Student: The target is a copper(I)-binding protein from Alphaproteobacteria: MLKTLTTATLLTLTASFAQAHDYTVGEMSIAHPYAFETAPMTRAGGGYMTITNGGDTPDRLVAVTADFPRVEVHQSLMRDGVAVMEPVPVLEIAPGETVTFAPGGYHVMFMGLDAPLVDGTRFPATLTFEQAGDVEVEFAVEARTADDAAPMDHGAMDHGSTEDGAADPHAGH

The starting design is a 76-residue minibinder: SFEERLEEFYKLFFQPKEAKKFVKEFLKIYEEVGGNPEEAVKRSVNYIAKELKPFFTKEDAKSFQQYHEIFLKENQ

Co-folded model of the target and the binder:
């Protein structure tokens, strides 16, 4: 009893144990890679993370790869009041800069999924930085919040500018 | 062909059975709206959201519409 209590007690006192997956490569830090769970009939998911360049020179994210047929970085932008999505084949990260991937901004698209992404699971991906090199990270699959999971209704697509998915379920470190 | 490339694009987002059904609906809507691609995509996304409710969210719809518009620009 006493021997097992110390171990179990330590495990139960952590409030943020899902937040322990930060990564480093060279001067680059990658925090909290996550993806939202997907529905059984869909084969695409969105991934997010925070990248910080702690160095004195710029670096460039030149690839994200995973065991899926197509993985791309895109950015959602507002152009003349209309949301547009553009590919980002190369993302420059200035010295001291933090780039946040979030719904409505930068994101990774994982396409051609063979099975749904399930809340509570993880999958590996490789980030390739031009100077820092490769780092393997795990994306943690998370449930959508109630606002993010809201079904689309018929009127919601008249404007591409509304971002109901701005609510972010992940906590800081 | 365009239809074959469109089906391969839809298969990146949907299971093959759904992808085939949704491509057929897109092409039907495209003809109904007189070849207006933006209107065809908007109406197709609404159809998909209804067919997959509650599993096709506002965020899913917005993302798919934007990728569909990129596809159409690149695959005229």
């Amino acid at each position: 009893m006493l021997k097992t209590l110390t171990t179990a007690t330590l495990l139960t006192l952590t409030a943020s144990f899902a937040q322990a997956h930060d990564y480093t490569v060279g001067e680059m830090s990658i925090a909290h890679p996550y993806a939202f769970e997907t529905a059984p009939m869909t084969r695409a998911g969105g991934g997010y993370m925070t990248i910080t360049n702690g160095g004195d020179t710029p670096d460039r994210l030149v690839a994200v790869t995973a065991d899926f047929p197509r993985v791309e970085v895109h950015q959602s932008l507002m152009r003349d009041g209309v949301a547009v999505m553009e590919p980002v084949p190369v993302l420059e990260i200035a010295p001291g800069e933090t780039v946040t991937f979030a719904p409505g901004g930068y994101h990774v698209m994982f396409m051609g999924l063979d099975a749904p992404l399930v809340d509570g699971t993880r999958f590996p991906a490789t980030l390739t930085f031009e100077q820092a090199g490769d780092v393997e990270v795990e994306f943690a699959v998370e449930a959508r919040t109630a606002d993010d999971a809201a079904p689309m209704d018929h009127g919601a697509m008249d404007h591409g500018s509304t971002e109901d998915g701005a609510a972010d379920p992940h906590a800081g470190h | 062909s365009f239809e074959e490339r469109l089906e391969e694009f839809y298969k990146l987002f949907f299971q093959p059975k759904e992808a085939k059904k949704f491509v057929k609906e897109f092409l039907k809507i495209y003809e109904e709206v007189g070849g207006n691609p933006e209107e065809a995509v908007k109406r197709s996304v609404n159809y998909i959201a209804k067919e997959l409710k509650p599993f096709f969210t506002k965020e899913d719809a917005k993302s798919f519409q934007q990728y569909h518009e990129i596809f159409l620009k690149e695959n005229q």

Where do they meet?

Tutor: Every structure and outcome here is predicted, and none comes from a measurement. The binder covers target strands bearing His74, Met85, Met109 and Met111, along with the stretch from Ala39 to Ala44. Binder residues 11 to 15, at the end of helix 1 and in the following loop, make backbone hydrogen bonds to target Met41, Arg43 and Gly112. Helix 4 lays binder Gln66 and Tyr67 against the strands.

Student: Taking this as the parent, the best design so far, what does Lys50Met do?

Tutor: Predicted binding is about the same, so the parent stays. The binder shifts on the target, but neither lysine nor methionine makes a lasting contact from this helix 3 position.

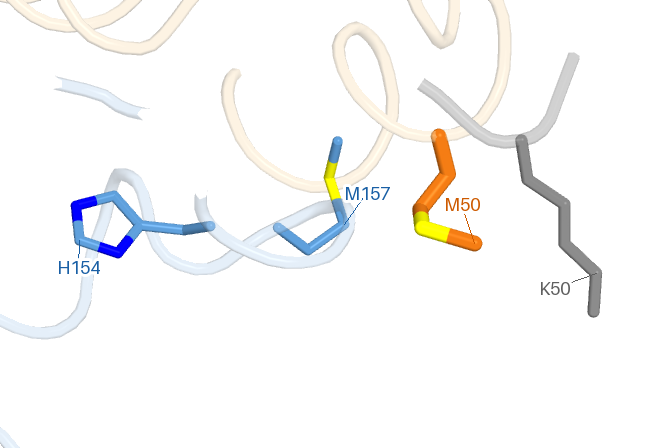
Binder Lys50Met near target His154 and Met157, with the old side chain gray, the new one orange and target residues blue. Dashes in these pictures mark polar contacts in a single prediction; some don't hold up in repeat predictions, and the text doesn't count them.

Student: What about Lys24Asp, in helix 2?

Tutor: It is computed to be neutral and is not kept. Neither side chain engages the target. Elsewhere, binder Gln66 loses its hydrogen bond to the backbone of target Ala83, at no apparent cost.

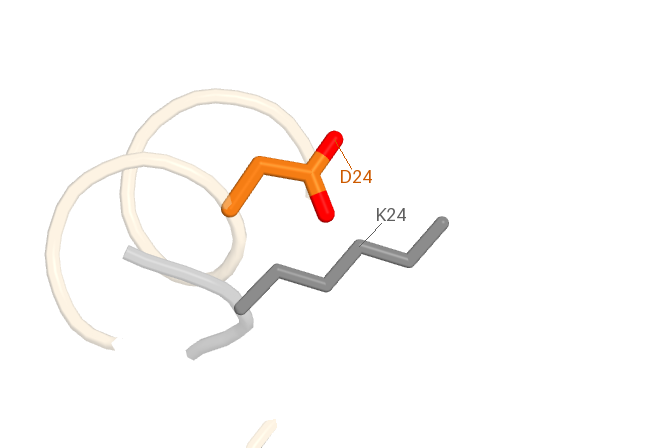
Binder Lys24Asp, with no target residue close enough to draw.

Student: And Phe14Ile, in the loop after helix 1?

Tutor: That candidate is a poorer predicted binder and is dropped. Binder Phe14 rests against target Thr42, whereas the isoleucine version cannot be placed on the target reliably. The ring may support the loop's shape, but there are no dependable new contacts to confirm that.

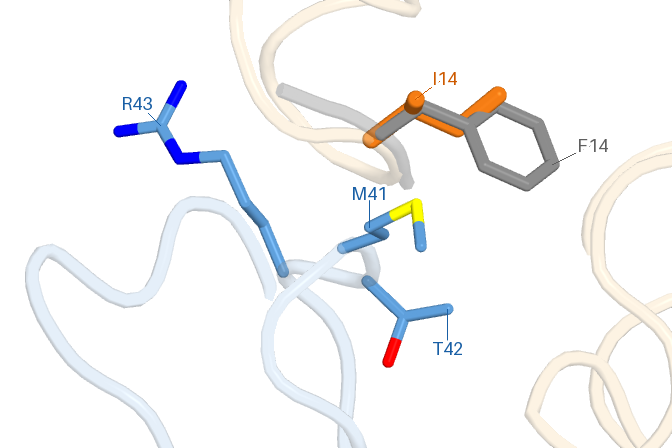
Binder Phe14Ile beside target Met41, Thr42 and Arg43.

Student: How does Gln66Met fare, in helix 4?

Tutor: It gives a far better predicted binder, which becomes the parent. Glutamine hydrogen-bonds to the target's Ala83 backbone and touches Val84 and Met85. Methionine instead lies against target His74, Met85 and Glu86, and a flexible nonpolar chain plausibly suits that surface better than an amide. The binder also shifts, bringing its Tyr67 against target Glu72 and taking its Leu12 off target Arg70.

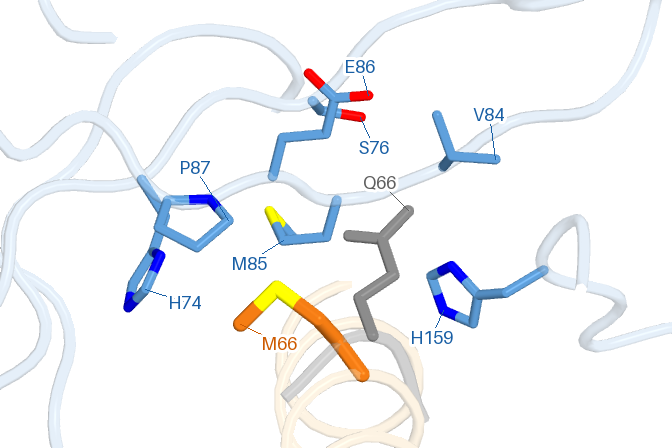
Binder Gln66Met among target His74, Val84, Met85, Glu86 and Pro87.

Student: What happens next door with Tyr67Ile?

Tutor: The mutation is computed to be favorable and is carried forward. Tyrosine contacts target Arg70, Glu72, His74 and Met111, with hydrogen bonds to Glu72 and His74. Isoleucine gives up those bonds but still meets Arg70, His74 and Met111. As the binder resettles, its Ser63 hydrogen-bonds to target His74 and His107, and its Lys62 reaches target Met85. The smaller side chain may let helix 4 seat better.

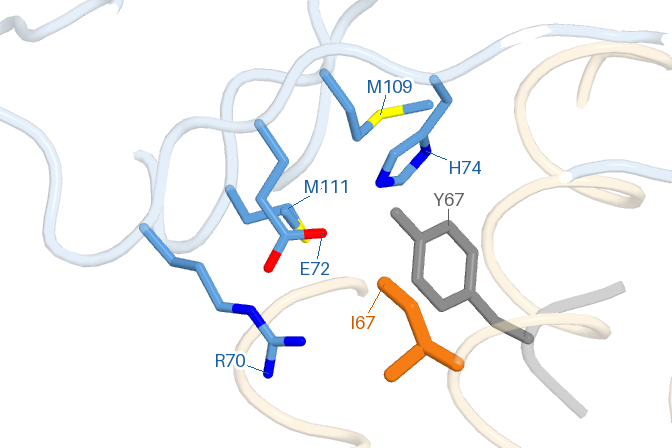
Binder Tyr67Ile facing target Arg70, Glu72, His74, Met109 and Met111.

Student: What does Phe55Tyr do, in the loop before helix 4?

Tutor: It leaves predicted binding essentially unchanged, and the parent stands. Both rings touch target Ala39, while only phenylalanine also reaches target Met41. The added hydroxyl finds no hydrogen-bond partner on the target.

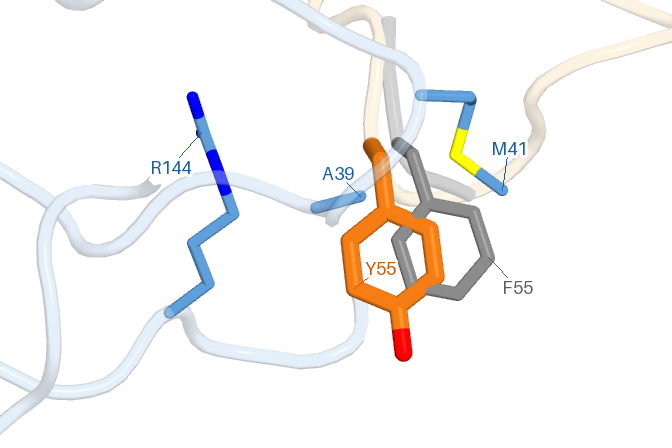
Binder Phe55Tyr near target Ala39, Met41 and Arg144.

Student: And Phe55Tyr+Lys62Leu?

Tutor: This candidate is a better predicted binder, so both mutations enter the parent. Binder Tyr55 again touches only target Ala39. In helix 4, leucine keeps lysine's contact with target Met85 and adds target Ala83. Since Phe55Tyr alone is neutral, the gain probably comes from matching leucine to these nonpolar neighbors, although Lys62Leu is not seen by itself.

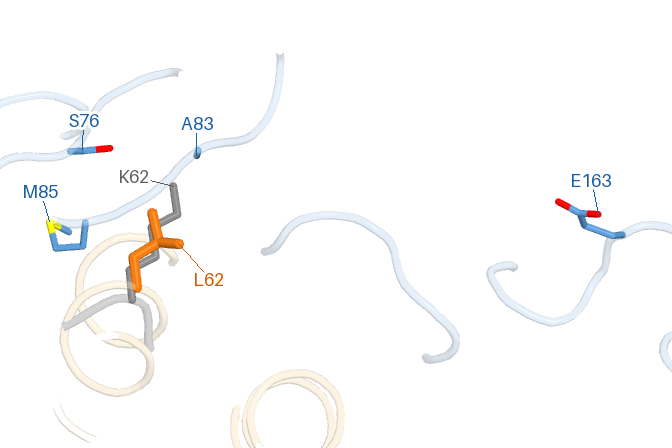
Binder Lys62Leu beside target Ser76, Ala83 and Met85.

Student: How does Lys50Met behave in this parent?

Tutor: It is computed to be neutral here too and is left out. Binder position 50 still has no persistent contact with the target, whichever residue it holds.

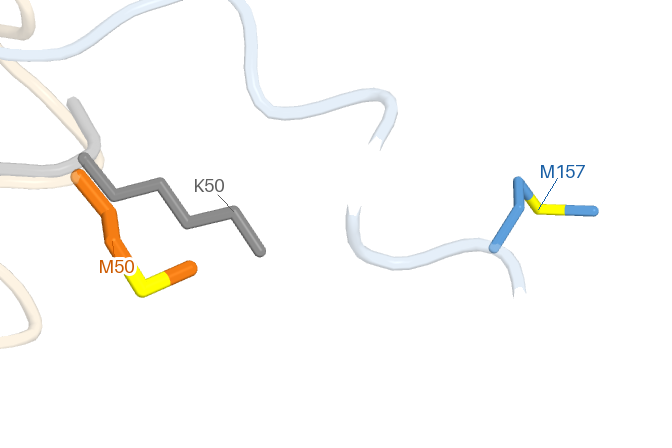
Binder Lys50Met near target Met157.

Student: What about Gln15Tyr, in the loop after helix 1?

Tutor: The result is a poorer predicted binder, so glutamine stays. Binder Gln15 hydrogen-bonds to the backbone of target Pro40, and its own backbone pairs with that of target Met41. Tyrosine still leans on target Met41 and Arg43 but makes neither bond. Perhaps the bulky ring pulls the two backbones out of alignment.

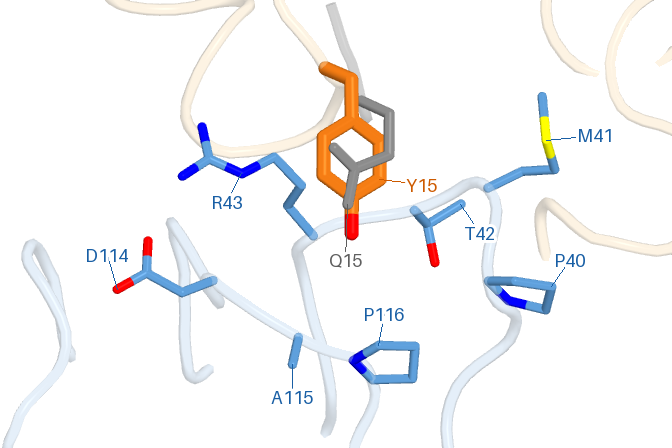
Binder Gln15Tyr beside target Pro40, Met41, Thr42 and Arg43.

Student: Back in helix 4, what does Ile67Asn do?

Tutor: It is computed to be strongly unfavorable and is rejected. Asparagine gains a hydrogen bond to target Arg70 but loses isoleucine's packing against target His74 and Met111. Binder Ser63 also loses its bond to target His107. A new polar contact apparently cannot replace nonpolar coverage of this patch.

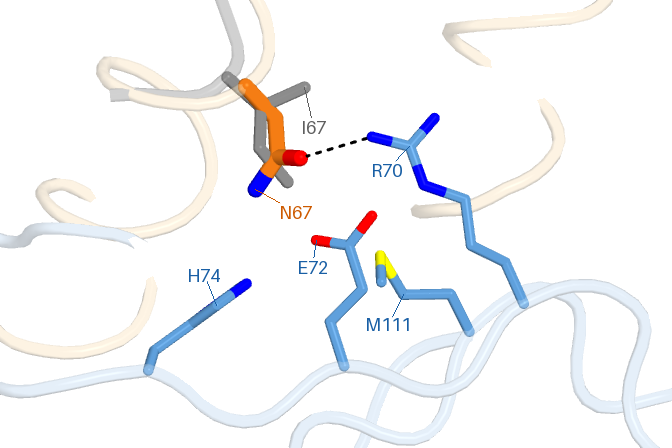
Binder Ile67Asn facing target Arg70, Glu72, His74 and Met111.

Student: How does Gln15Ile compare with the parent?

Tutor: The two are about equal as predicted binders, so the parent is retained. Isoleucine loses the bond to target Pro40 but preserves the backbone pairing with target Met41 and the packing against Met41 and Arg43. Binder Thr57 also picks up target Arg144. Set beside tyrosine, this suggests that the backbone pairing matters more than glutamine's side-chain bond.

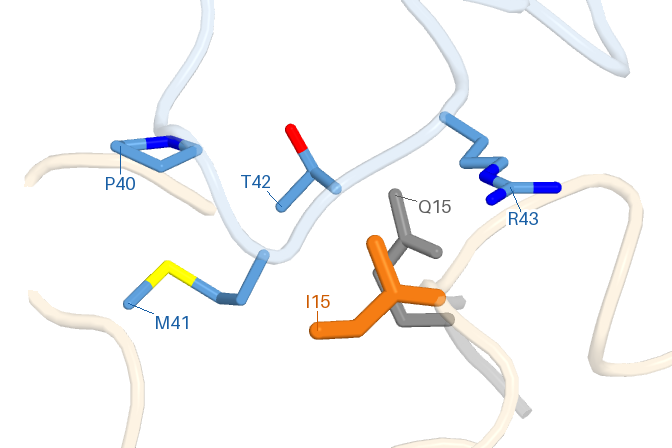
Binder Gln15Ile beside target Pro40, Met41, Thr42 and Arg43.

Student: What comes of Tyr55Phe+Lys58Glu?

Tutor: Predicted binding hardly moves, and neither mutation is adopted. Binder Phe55 regains target Met41 alongside Ala39. In helix 4, binder Lys58 only grazes target Ala83 and Ala150 to Met152, whereas glutamate settles against Met152. Binder Glu59 also meets target His107. These added contacts bring no evident net benefit.

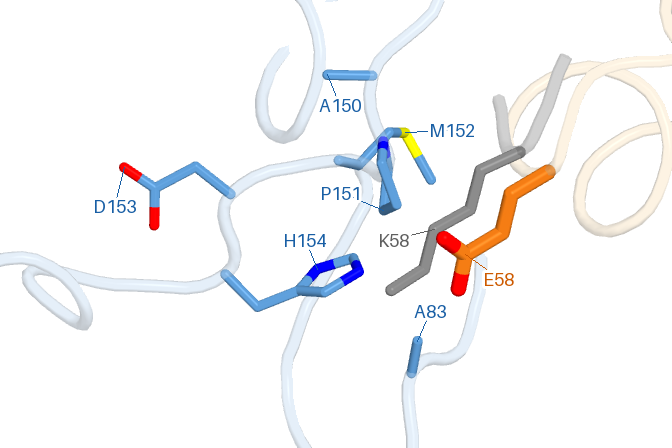
Binder Lys58Glu near target Ala83, Ala150, Pro151 and Met152.

Student: And Met66Ala?

Tutor: Alanine makes a poorer predicted binder, so methionine remains. In the parent, binder Met66 spans target His74, Met85, Glu86 and Pro87, while alanine reaches only Met85. Binder Ile70 gains a contact with target Pro87, but that seems insufficient to replace the long side chain.

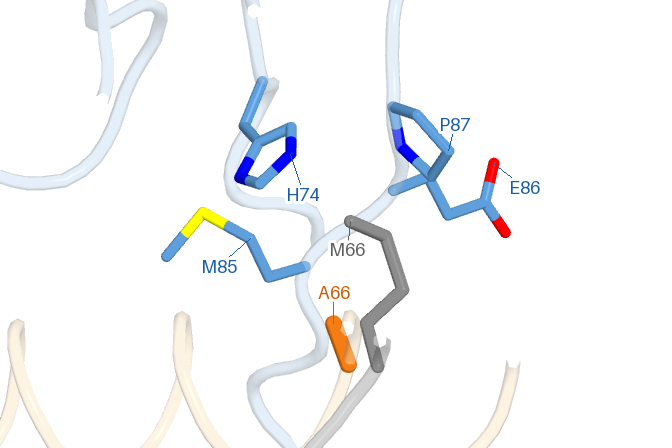
Binder Met66Ala facing target His74, Met85, Glu86 and Pro87.

Student: What is the effect of Leu62Val?

Tutor: It is computed to be unfavorable, and leucine is kept. Valine touches target Val84 and Met85 instead of Ala83 and Met85, and the binder shifts. Its Ser63 gains contact with target Met85 but loses the bond to target His107, and its Ile67 leaves target Met111. Being nonpolar seems insufficient here: leucine's reach and shape may help position the whole helix.

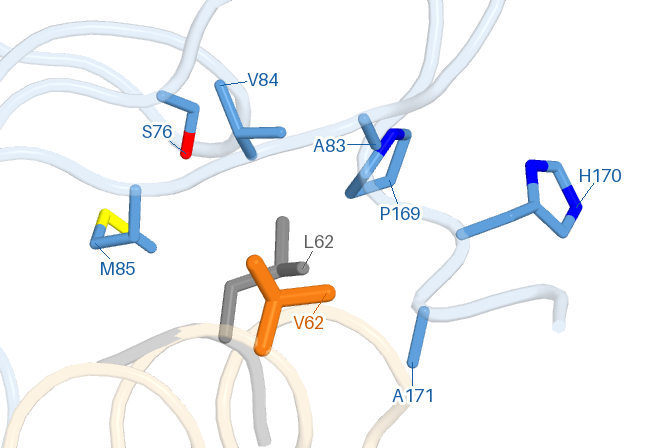
Binder Leu62Val near target Ser76, Ala83, Val84 and Met85.

Student: How about Leu52Gln+Leu62Glu?

Tutor: The pair yields a poorer predicted binder and is discarded. In helix 3, binder Leu52 sits against target Met41, while glutamine only brushes Met41 and Thr42. Binder Glu62 keeps target Met85 but loses Ala83. Both mutations put polar groups beside nonpolar partners, so either or both could be responsible.

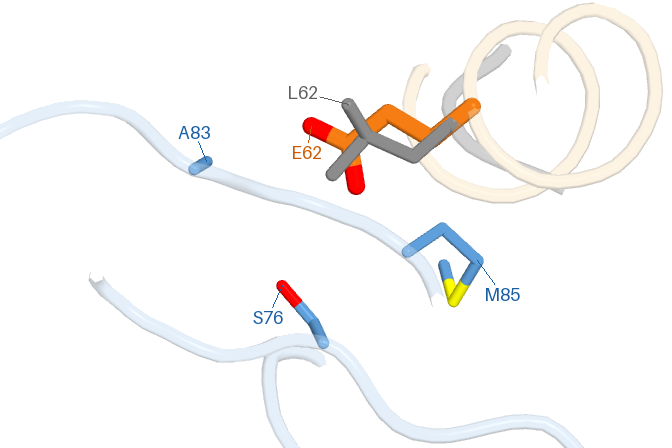
Binder Leu62Glu near target Ser76, Ala83 and Met85.

Student: What does Asp60Ala do, in helix 4?

Tutor: It is computed to be neither favorable nor unfavorable, so the parent stays. Binder Asp60 forms a salt bridge with target Arg144 in the starting design, but in this parent it merely skims target Met109, as alanine does. Binder Glu59, Ser63 and Ile67 gain contacts with target His107, Met109 and Arg70, respectively, without a clear advantage.

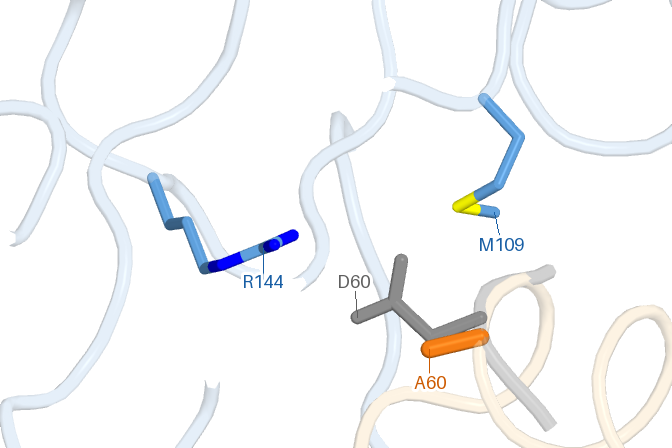
Binder Asp60Ala near target Met109 and Arg144.

Student: And Lys58Ser+Met66Lys?

Tutor: This candidate is a poorer predicted binder and is not kept. Binder Ser58 loses lysine's faint contacts, and the binder shifts. Its Lys66 lies along target Met85, Glu86 and Pro87 and forms a salt bridge with Glu86, but no longer touches target His74. That loss may outweigh the charge pairing, though the two mutations cannot be separated here.

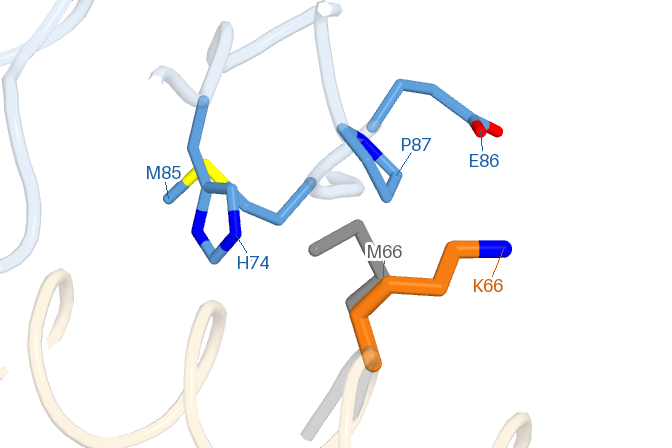
Binder Met66Lys facing target His74, Met85, Glu86 and Pro87.

Student: Which design ranks highest overall?

Tutor: The one carrying Phe55Tyr+Lys62Leu+Gln66Met+Tyr67Ile. It is a far better predicted binder than the start, and its interface is modelled with confidence. Its sequence is: SFEERLEEFYKLFFQPKEAKKFVKEFLKIYEEVGGNPEEAVKRSVNYIAKELKPYFTKEDALSFQMIHEIFLKENQ

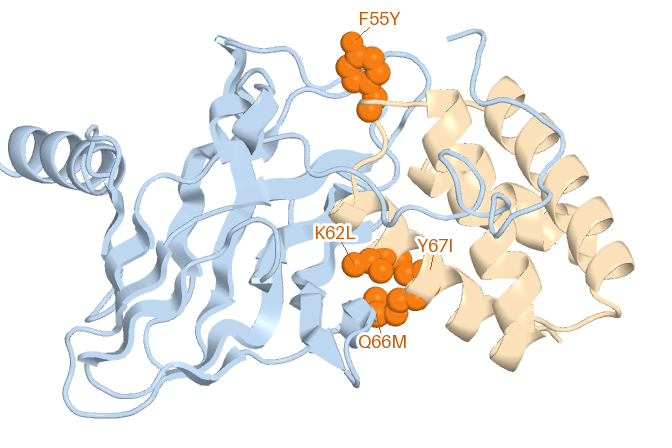
The final complex, with the target pale blue, the binder pale orange and the side chains that differ from the start as orange spheres.

Student: So what does this target want from a binder?

Tutor: The predictions favor a largely nonpolar face on helix 4, fitted to the target's strands. That means leucine at binder position 62 for target Ala83 and Met85, a long uncharged methionine at 66 for target His74 and Met85 to Pro87, and a compact isoleucine at 67 for target His74 and Met111. Among them, the small, polar binder Ser63 hydrogen-bonds to target His74 and His107.

They also favor preserving the backbone bonds from binder residues 11 to 15 to target Met41, Arg43 and Gly112, with phenylalanine at binder position 14 and glutamine or isoleucine at 15. Binder position 55 accepts phenylalanine or tyrosine, and the mutations at 24, 50 and 60 make little predicted difference.

What the predictions discourage is shortening binder residue 62 or 66, or placing asparagine at 67, isoleucine at 14 or tyrosine at 15. Glutamate at 62 and lysine at 66 are suspect too, though each appears only with another mutation. On these strands, candidates that trade nonpolar packing for a hydrogen bond or salt bridge are poorer predicted binders.